An aspartate on an acidic helix marks the center of the site, where three binder loops meet the target, an Lrp/AsnC family transcriptional regulator from Alphaproteobacteria. The binder is a nanobody, numbered sequentially along its chain rather than by an antibody scheme.

The target sequence, possibly one domain of the protein, is: MIKGIIEGYSLRLTPSYSENQVQAHLLVTLGPKYTASVQSLLRRIPEVRTIYSVSGNFDMIVMVEACSIKRLDAVIDEVGALDGVERTLSSLFLSTRLNR

The starting nanobody is: QVQLVESGGGLVQAGGSLRLSCAASGSTSSIYMYGWYRQAPGKERELVAAIRADSDSTYYADSVKGRFTISRDNAKNTVYLQMNSLKPEDTAVYYCAAKLSRIEPAYWGQGTQVTVSS

Predicted starting complex, target first:
């Protein structure tokens, strides 16, 4: 069995705008041949801020920002409903402990 | 573990309406979200509408907002897509899908054809 290695990431928050946002990352698994179509669809979602292609057990890390937890939850489900998205695993950012 | 059967497709003139149904059976109490998708000839399948099973929160593609309505009947384990003001561009095979969780692939129906003539 090949174990996936999630590459690390860093998030730099802009002081004025990001102070009012809730943020999460989504680990996303895609069906075969869906990378281009899902990336195109993701670009149309305003809350999607950054998309990383990654190696390992997931195909993408999608960084999302929303005005509330309720809106963030809805965005996560919107991403999960896109054709070609098989799995999403999300983590909410609580606070920045180090920012270099 | 979930089976989905679509119905209600057919031929309709532009400007008309159709109501699609998706009957779910099996482990339906575990379904967290339903979606309607469509695939036109020569195009990729696209999400049309989705609904949360626990809250009835909905999502619509921009191309159908204001014309299509997703809904469900809790007692019948059935999801509907009311399609109004139909256009020839809405011609496609429409598929129902259900997800039991965010971390599992969706279950899919076999599809129902919708044809909108000018």

That aspartate is Asp77, with the target's Asp73 and Glu78 on the same helix. The site continues through Ala81 and a loop bearing Asp83 into a strand running from Glu86 to Leu89. Structures and outcomes here are computed rather than measured, and each shift in binding reflects how a structure prediction rates the interface. Each variant is compared with the parent sequence, meaning the best design so far, and a change is carried forward only where stated.

What does R52L, in the binder's CDR2, do to binding? The variant is predicted to bind far worse. Arg52 forms salt bridges with the target's Asp73 and Asp77 and rests against the latter. With leucine there, the nanobody cannot be placed reliably on the target, probably because a short hydrocarbon side chain offers the two carboxylates no partner.

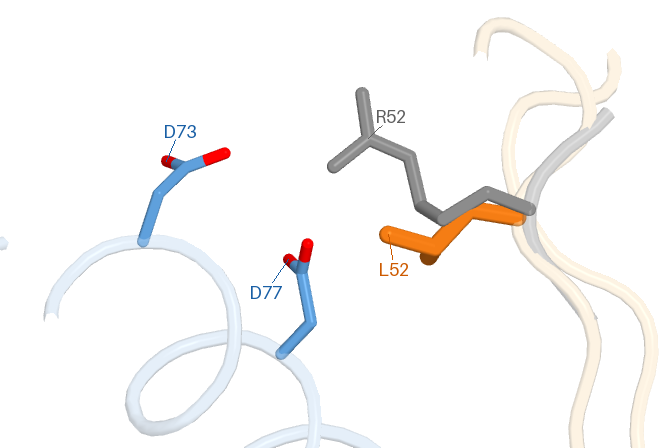
R52L is overlaid on the parent's pose near target Asp73 and Asp77, with the old side chain gray, the new one orange and target residues blue. The close-ups each come from a single predicted structure, whose polar contacts are dashed; some don't hold up in repeat predictions, and the text doesn't count them.

How does the nanobody fare with R102N in CDR3? It is expected to be a much weaker binder. Arg102 pairs with the target's Asp73 and Asp77, lies against Ile76 and shares a backbone hydrogen bond with Thr88, linking helix and strand. Asparagine is polar but short and neutral, so it cannot form the salt bridges, which may be why no dependable complex emerges.

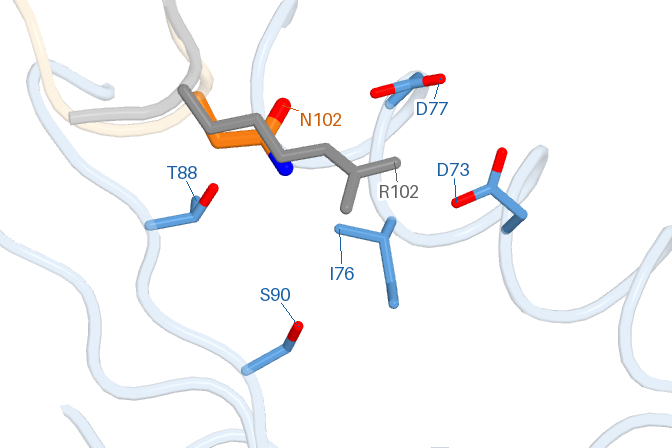
R102N is overlaid on the parent's pose beside target Asp73, Ile76, Asp77 and Thr88.

What follows from E104P, further along CDR3? The variant is predicted to bind far worse. The binder's Glu104 only grazes the target's Glu86, so lost contacts do not explain why the variant's placement becomes uncertain. Proline restricts the backbone and removes an amide hydrogen, and it may distort the loop that carries Arg102.

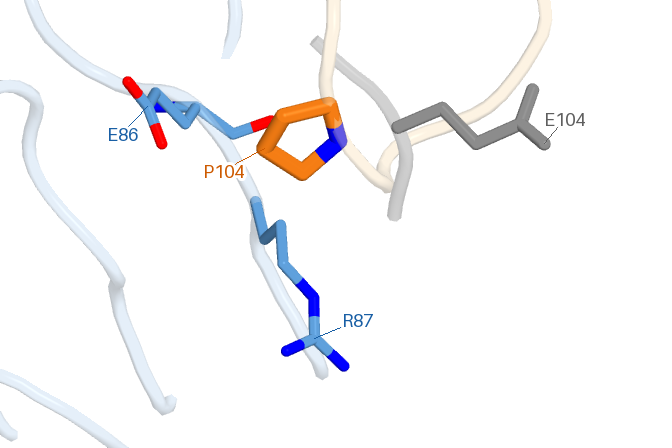
E104P is superimposed on the parent's pose near target Glu86 and Arg87.

What happens when R102Y puts an aromatic ring in CDR3? This variant is predicted to bind much worse, with no settled position on the target. A ring could in principle cover the target's Ile76, as the arginine does. A neutral hydroxyl, however, seems a poor replacement for a positive group shared between Asp73 and Asp77.

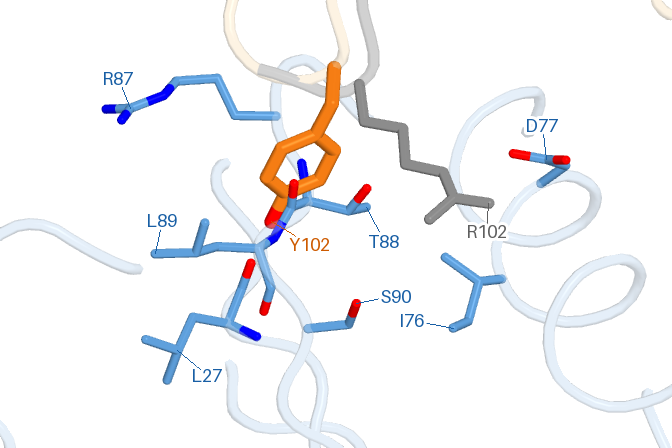
R102Y is laid onto the parent's pose among target residues including Ile76, Asp77 and Thr88.

How does R102F compare with the parent sequence? It too is expected to be a far weaker binder. Phenylalanine has no polar group for the target aspartates that Arg102 engages, and its own contacts cannot be assigned with confidence. Taken with tyrosine, it suggests that bulk and hydrophobic surface are not enough here.

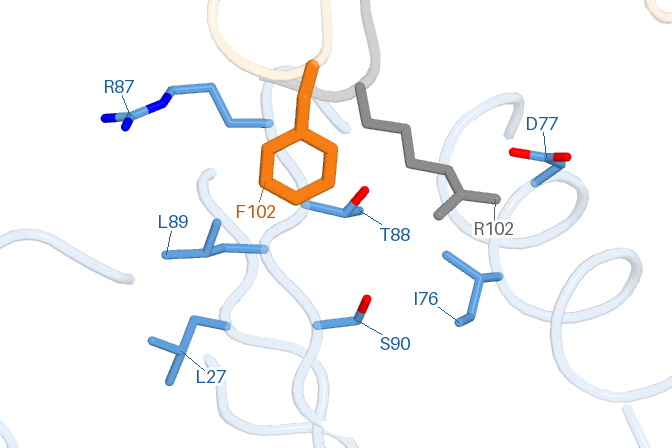
R102F is overlaid on the parent's pose, with target Ile76, Asp77 and Thr88 among the residues drawn.

What does R102Q mean for the nanobody? It is predicted to bind much worse, and where it would sit on the target is unclear. Glutamine reaches one carbon further than asparagine and can donate hydrogen bonds, but it is neutral and still shorter than arginine. An amide apparently cannot stand in for the salt bridges to the target's Asp73 and Asp77.

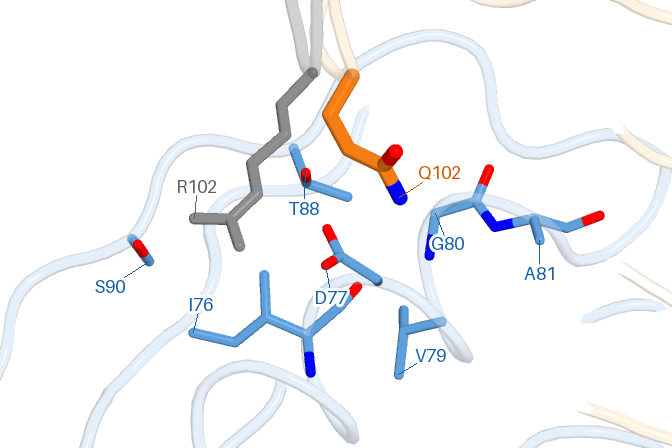
R102Q is laid onto the parent's pose near target Ile76, Asp77, Gly80 and Thr88.

What is the effect of R52D in CDR2? The nanobody is predicted to bind far worse. The change puts a carboxylate where arginine pairs with the target's Asp73 and Asp77, and no trustworthy arrangement results. Repulsion is plausible, although the leucine variant suggests that losing the arginine is damaging enough by itself.

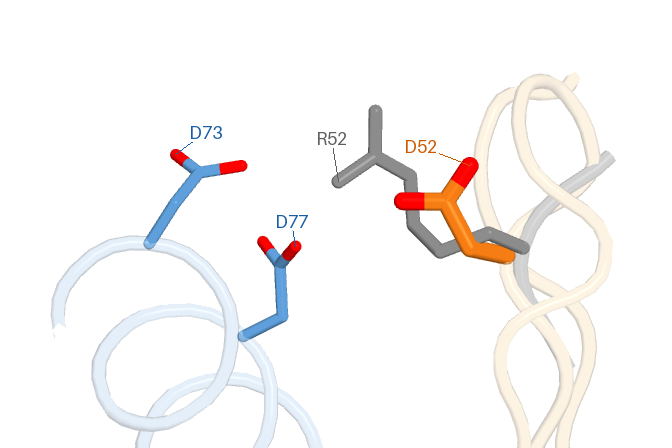
R52D is superimposed on the parent's pose beside target Asp73 and Asp77.

Where does P105E, in CDR3, leave the design? A much weaker binder is expected. The binder's Pro105 makes only glancing contact with the target's Glu86, and the variant's position is too uncertain to interpret. The change may loosen a loop that proline holds in shape, bring a negative charge too near Glu86, or both.

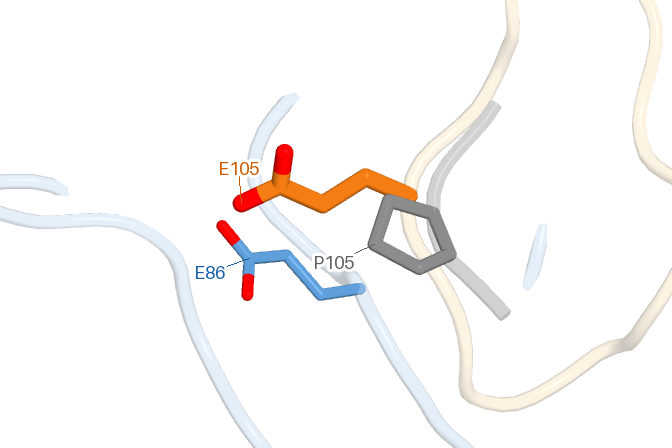
P105E is laid onto the parent's pose next to target Glu86.

What comes of R52M in CDR2? The variant is predicted to bind far worse and finds no convincing fit. Methionine is long and flexible, somewhat like arginine, but cannot form salt bridges to the target's Asp73 and Asp77. Leucine, aspartate and methionine all remove the positive charge, making that the simplest shared explanation.

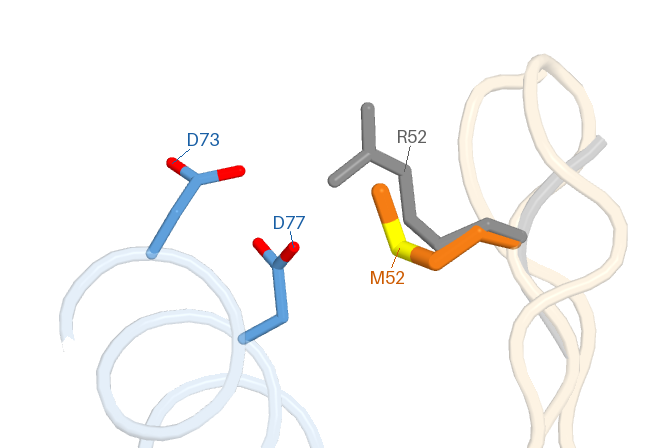
R52M is overlaid on the parent's pose near target Asp73 and Asp77.

How does binding respond to R102K in CDR3? The variant is expected to be a much weaker binder. Lysine keeps the charge, yet the parent's contacts with the target's Asp73, Ile76, Asp77 and Thr88 give way to an uncertain complex. The position appears to need arginine's reach and flat guanidinium group, which can donate hydrogen bonds to two carboxylates at once.

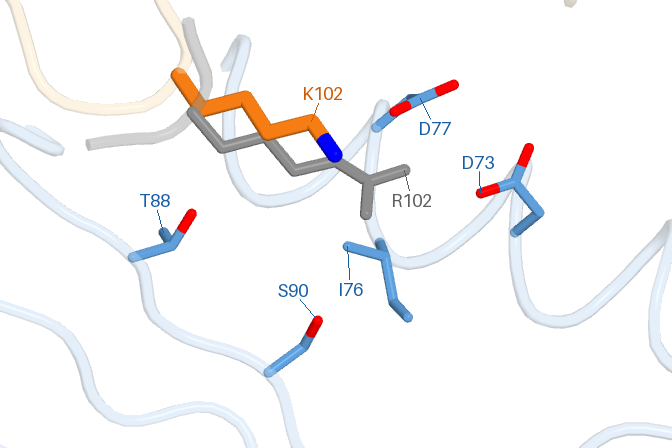
R102K is shown with target Asp73, Ile76, Asp77, Thr88 and Ser90.

What happens with Y59K in CDR2? The nanobody is predicted to bind far worse. Its Tyr59 lies against the target's Glu78, so a lysine might seem a natural salt-bridge partner, but the variant has no reliable placement in which to look for one. The position may depend on a nonpolar surface that a flexible, charged side chain supplies poorly. A nearby opposite charge does not guarantee a useful pairing.

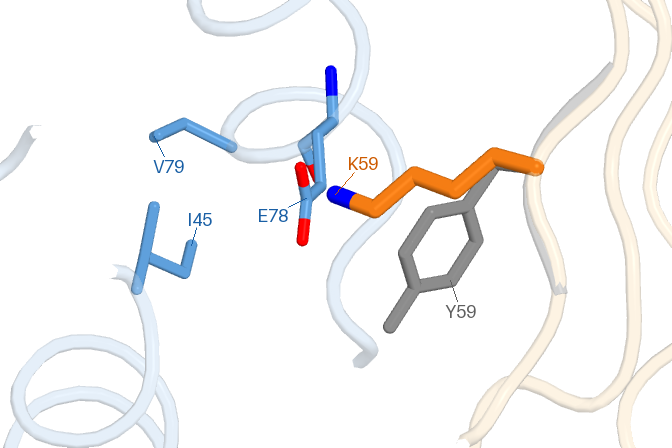
Y59K is superimposed on the parent's pose near target Ile45, Glu78 and Val79.

How does the design fare with Y32T in CDR1? A far weaker binder is expected. The binder's Tyr32 rests against the target's Asp77 and hydrogen-bonds to it, whereas the threonine variant gives no dependable complex. Threonine also has a hydroxyl, but holds it much closer to the backbone. It probably falls short of the aspartate, and it gives up the ring's surface as well.

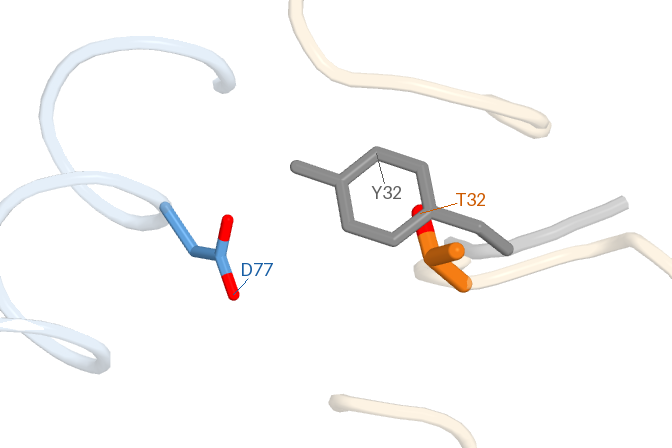
Y32T is shown beside target Asp77.

What is the effect of E104Q in CDR3? The variant is predicted to bind better, and it becomes the parent sequence. Gln104 only brushes the target's Glu86, as the glutamate does, but the binder's Arg102 gains a hydrogen bond to the backbone of target Asp73. Removing a negative charge may ease repulsion from this acidic surface and let the loop settle. Unlike proline at this position, glutamine keeps roughly the same size and backbone freedom, which could account for their opposite outcomes.

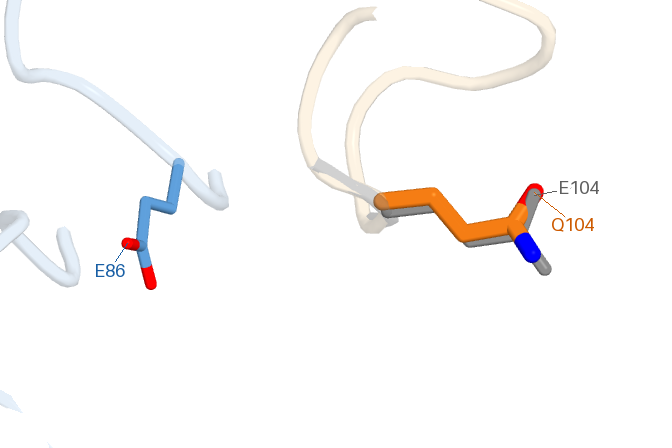
E104Q is shown next to target Glu86.

What follows when Y32W is added in CDR1? This variant is predicted to bind much worse than the parent sequence, which now carries E104Q. Tryptophan is aromatic, but it is larger and lacks the hydroxyl that Tyr32 offers the target's Asp77, and the nanobody's position becomes doubtful. Since neither threonine's hydroxyl nor tryptophan's ring serves, the site seems to need both features in tyrosine's particular geometry.

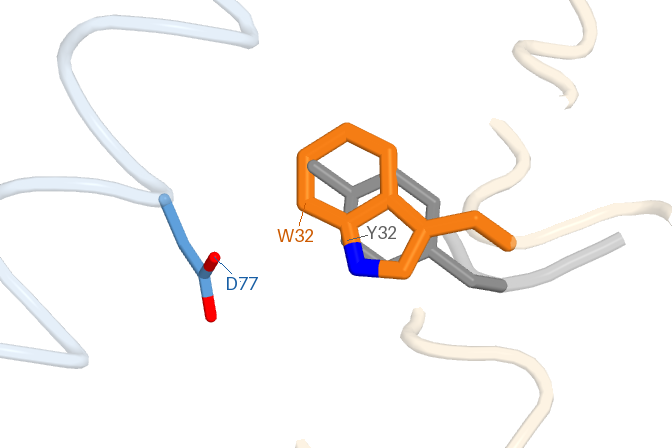
Y32W is drawn with target Asp77.

How does I31V, also in CDR1, compare with the parent sequence? It is predicted to bind about equally well, and the change is not carried forward. Neither isoleucine nor valine makes a consistent contact with the target, so removing one carbon plausibly matters little. Elsewhere, the binder's Lys99 gains a hydrogen bond to the backbone of target Gly80, but that extra contact brings no clear predicted benefit.

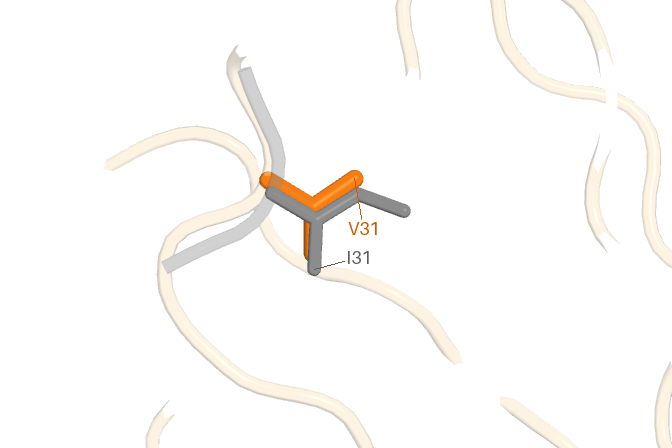
I31V is shown with no target residue close enough to be drawn.

What does I103E, in CDR3, do to binding? The variant is expected to be a stronger binder, and the change joins E104Q in the parent sequence. Ile103 lies against the target's Leu89, and Glu103 keeps that contact, presumably through the hydrocarbon part of its side chain. The contacts do not explain the gain. The target's Arg87 is nearby and might favor a negative charge, but no salt bridge to it appears, so that remains a guess.

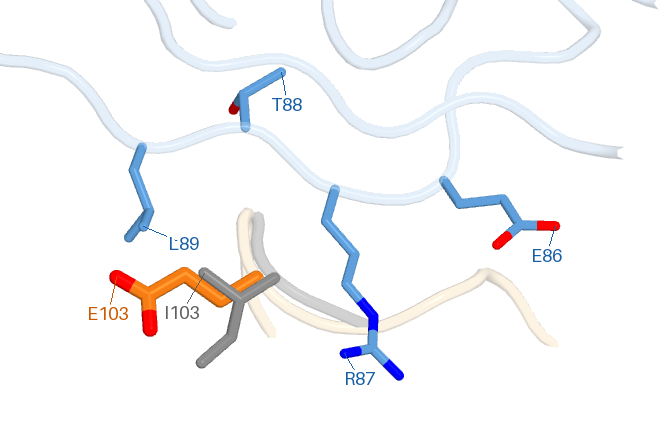
I103E is shown along target Glu86, Arg87, Thr88 and Leu89.

Where does Y59L, in CDR2, leave the design? It is predicted to bind better, and the change is kept. Leu59 rests against the target's Glu78, as tyrosine does, while the binder's Met33 shifts its contact from target Ala81 to Asp77. A smaller nonpolar side chain may let the nanobody sit a little differently against the helix. Set beside the lysine variant, this suggests that position 59 benefits from nonpolar packing and does not need an aromatic ring.

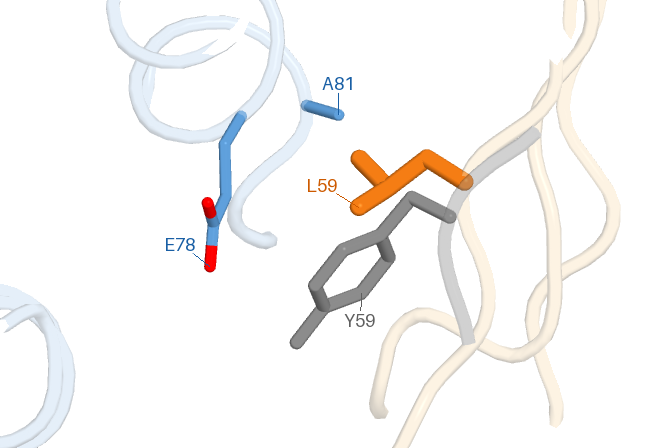
Y59L is drawn with target Glu78 and Ala81.

The best design overall is Y59L/I103E/E104Q. It is predicted to bind far better than the starting nanobody, and its interface is modelled with confidence.

Its sequence is: QVQLVESGGGLVQAGGSLRLSCAASGSTSSIYMYGWYRQAPGKERELVAAIRADSDSTLYADSVKGRFTISRDNAKNTVYLQMNSLKPEDTAVYYCAAKLSREQPAYWGQGTQVTVSS

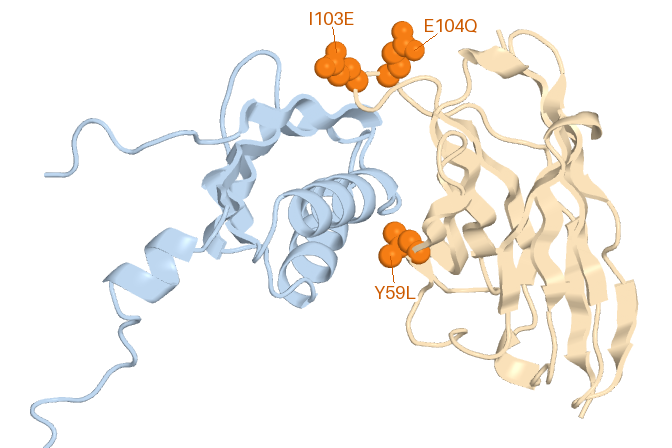
The whole Y59L/I103E/E104Q complex is shown with the target pale blue, the binder pale orange and the side chains that differ from the start as orange spheres.

The predictions favor a binder built around the target's Asp73 and Asp77. Arginines at binder positions 52 and 102 each pair with both aspartates, and Tyr32 adds a hydrogen bond to Asp77. Every replacement tried at these positions is expected to weaken binding greatly, even lysine for Arg102 and tryptophan for Tyr32.

Around that core, the binder's framework residues Tyr37 and Leu47 cover target Ala81, and its Arg45 forms a salt bridge with target Asp83. CDR3 follows the target's strand, with hydrogen bonds from Lys99, Arg102 and Glu103 to target Glu86, Thr88 and Arg87, respectively. The framework residues and Lys99 are never varied, so their importance is inferred from the modelled contacts alone.

The predicted gains lie beside the core: a compact nonpolar leucine at binder position 59, a glutamate at 103 that keeps contact with target Leu89, and a neutral glutamine at 104. Charge is best judged position by position, since this largely acidic site is predicted to favor glutamate at 103 yet disfavor lysine at 59. The predictions also argue against adding a proline at 104 or trading Pro105 for glutamate, probably because even residues with little direct contact help hold CDR3 in shape.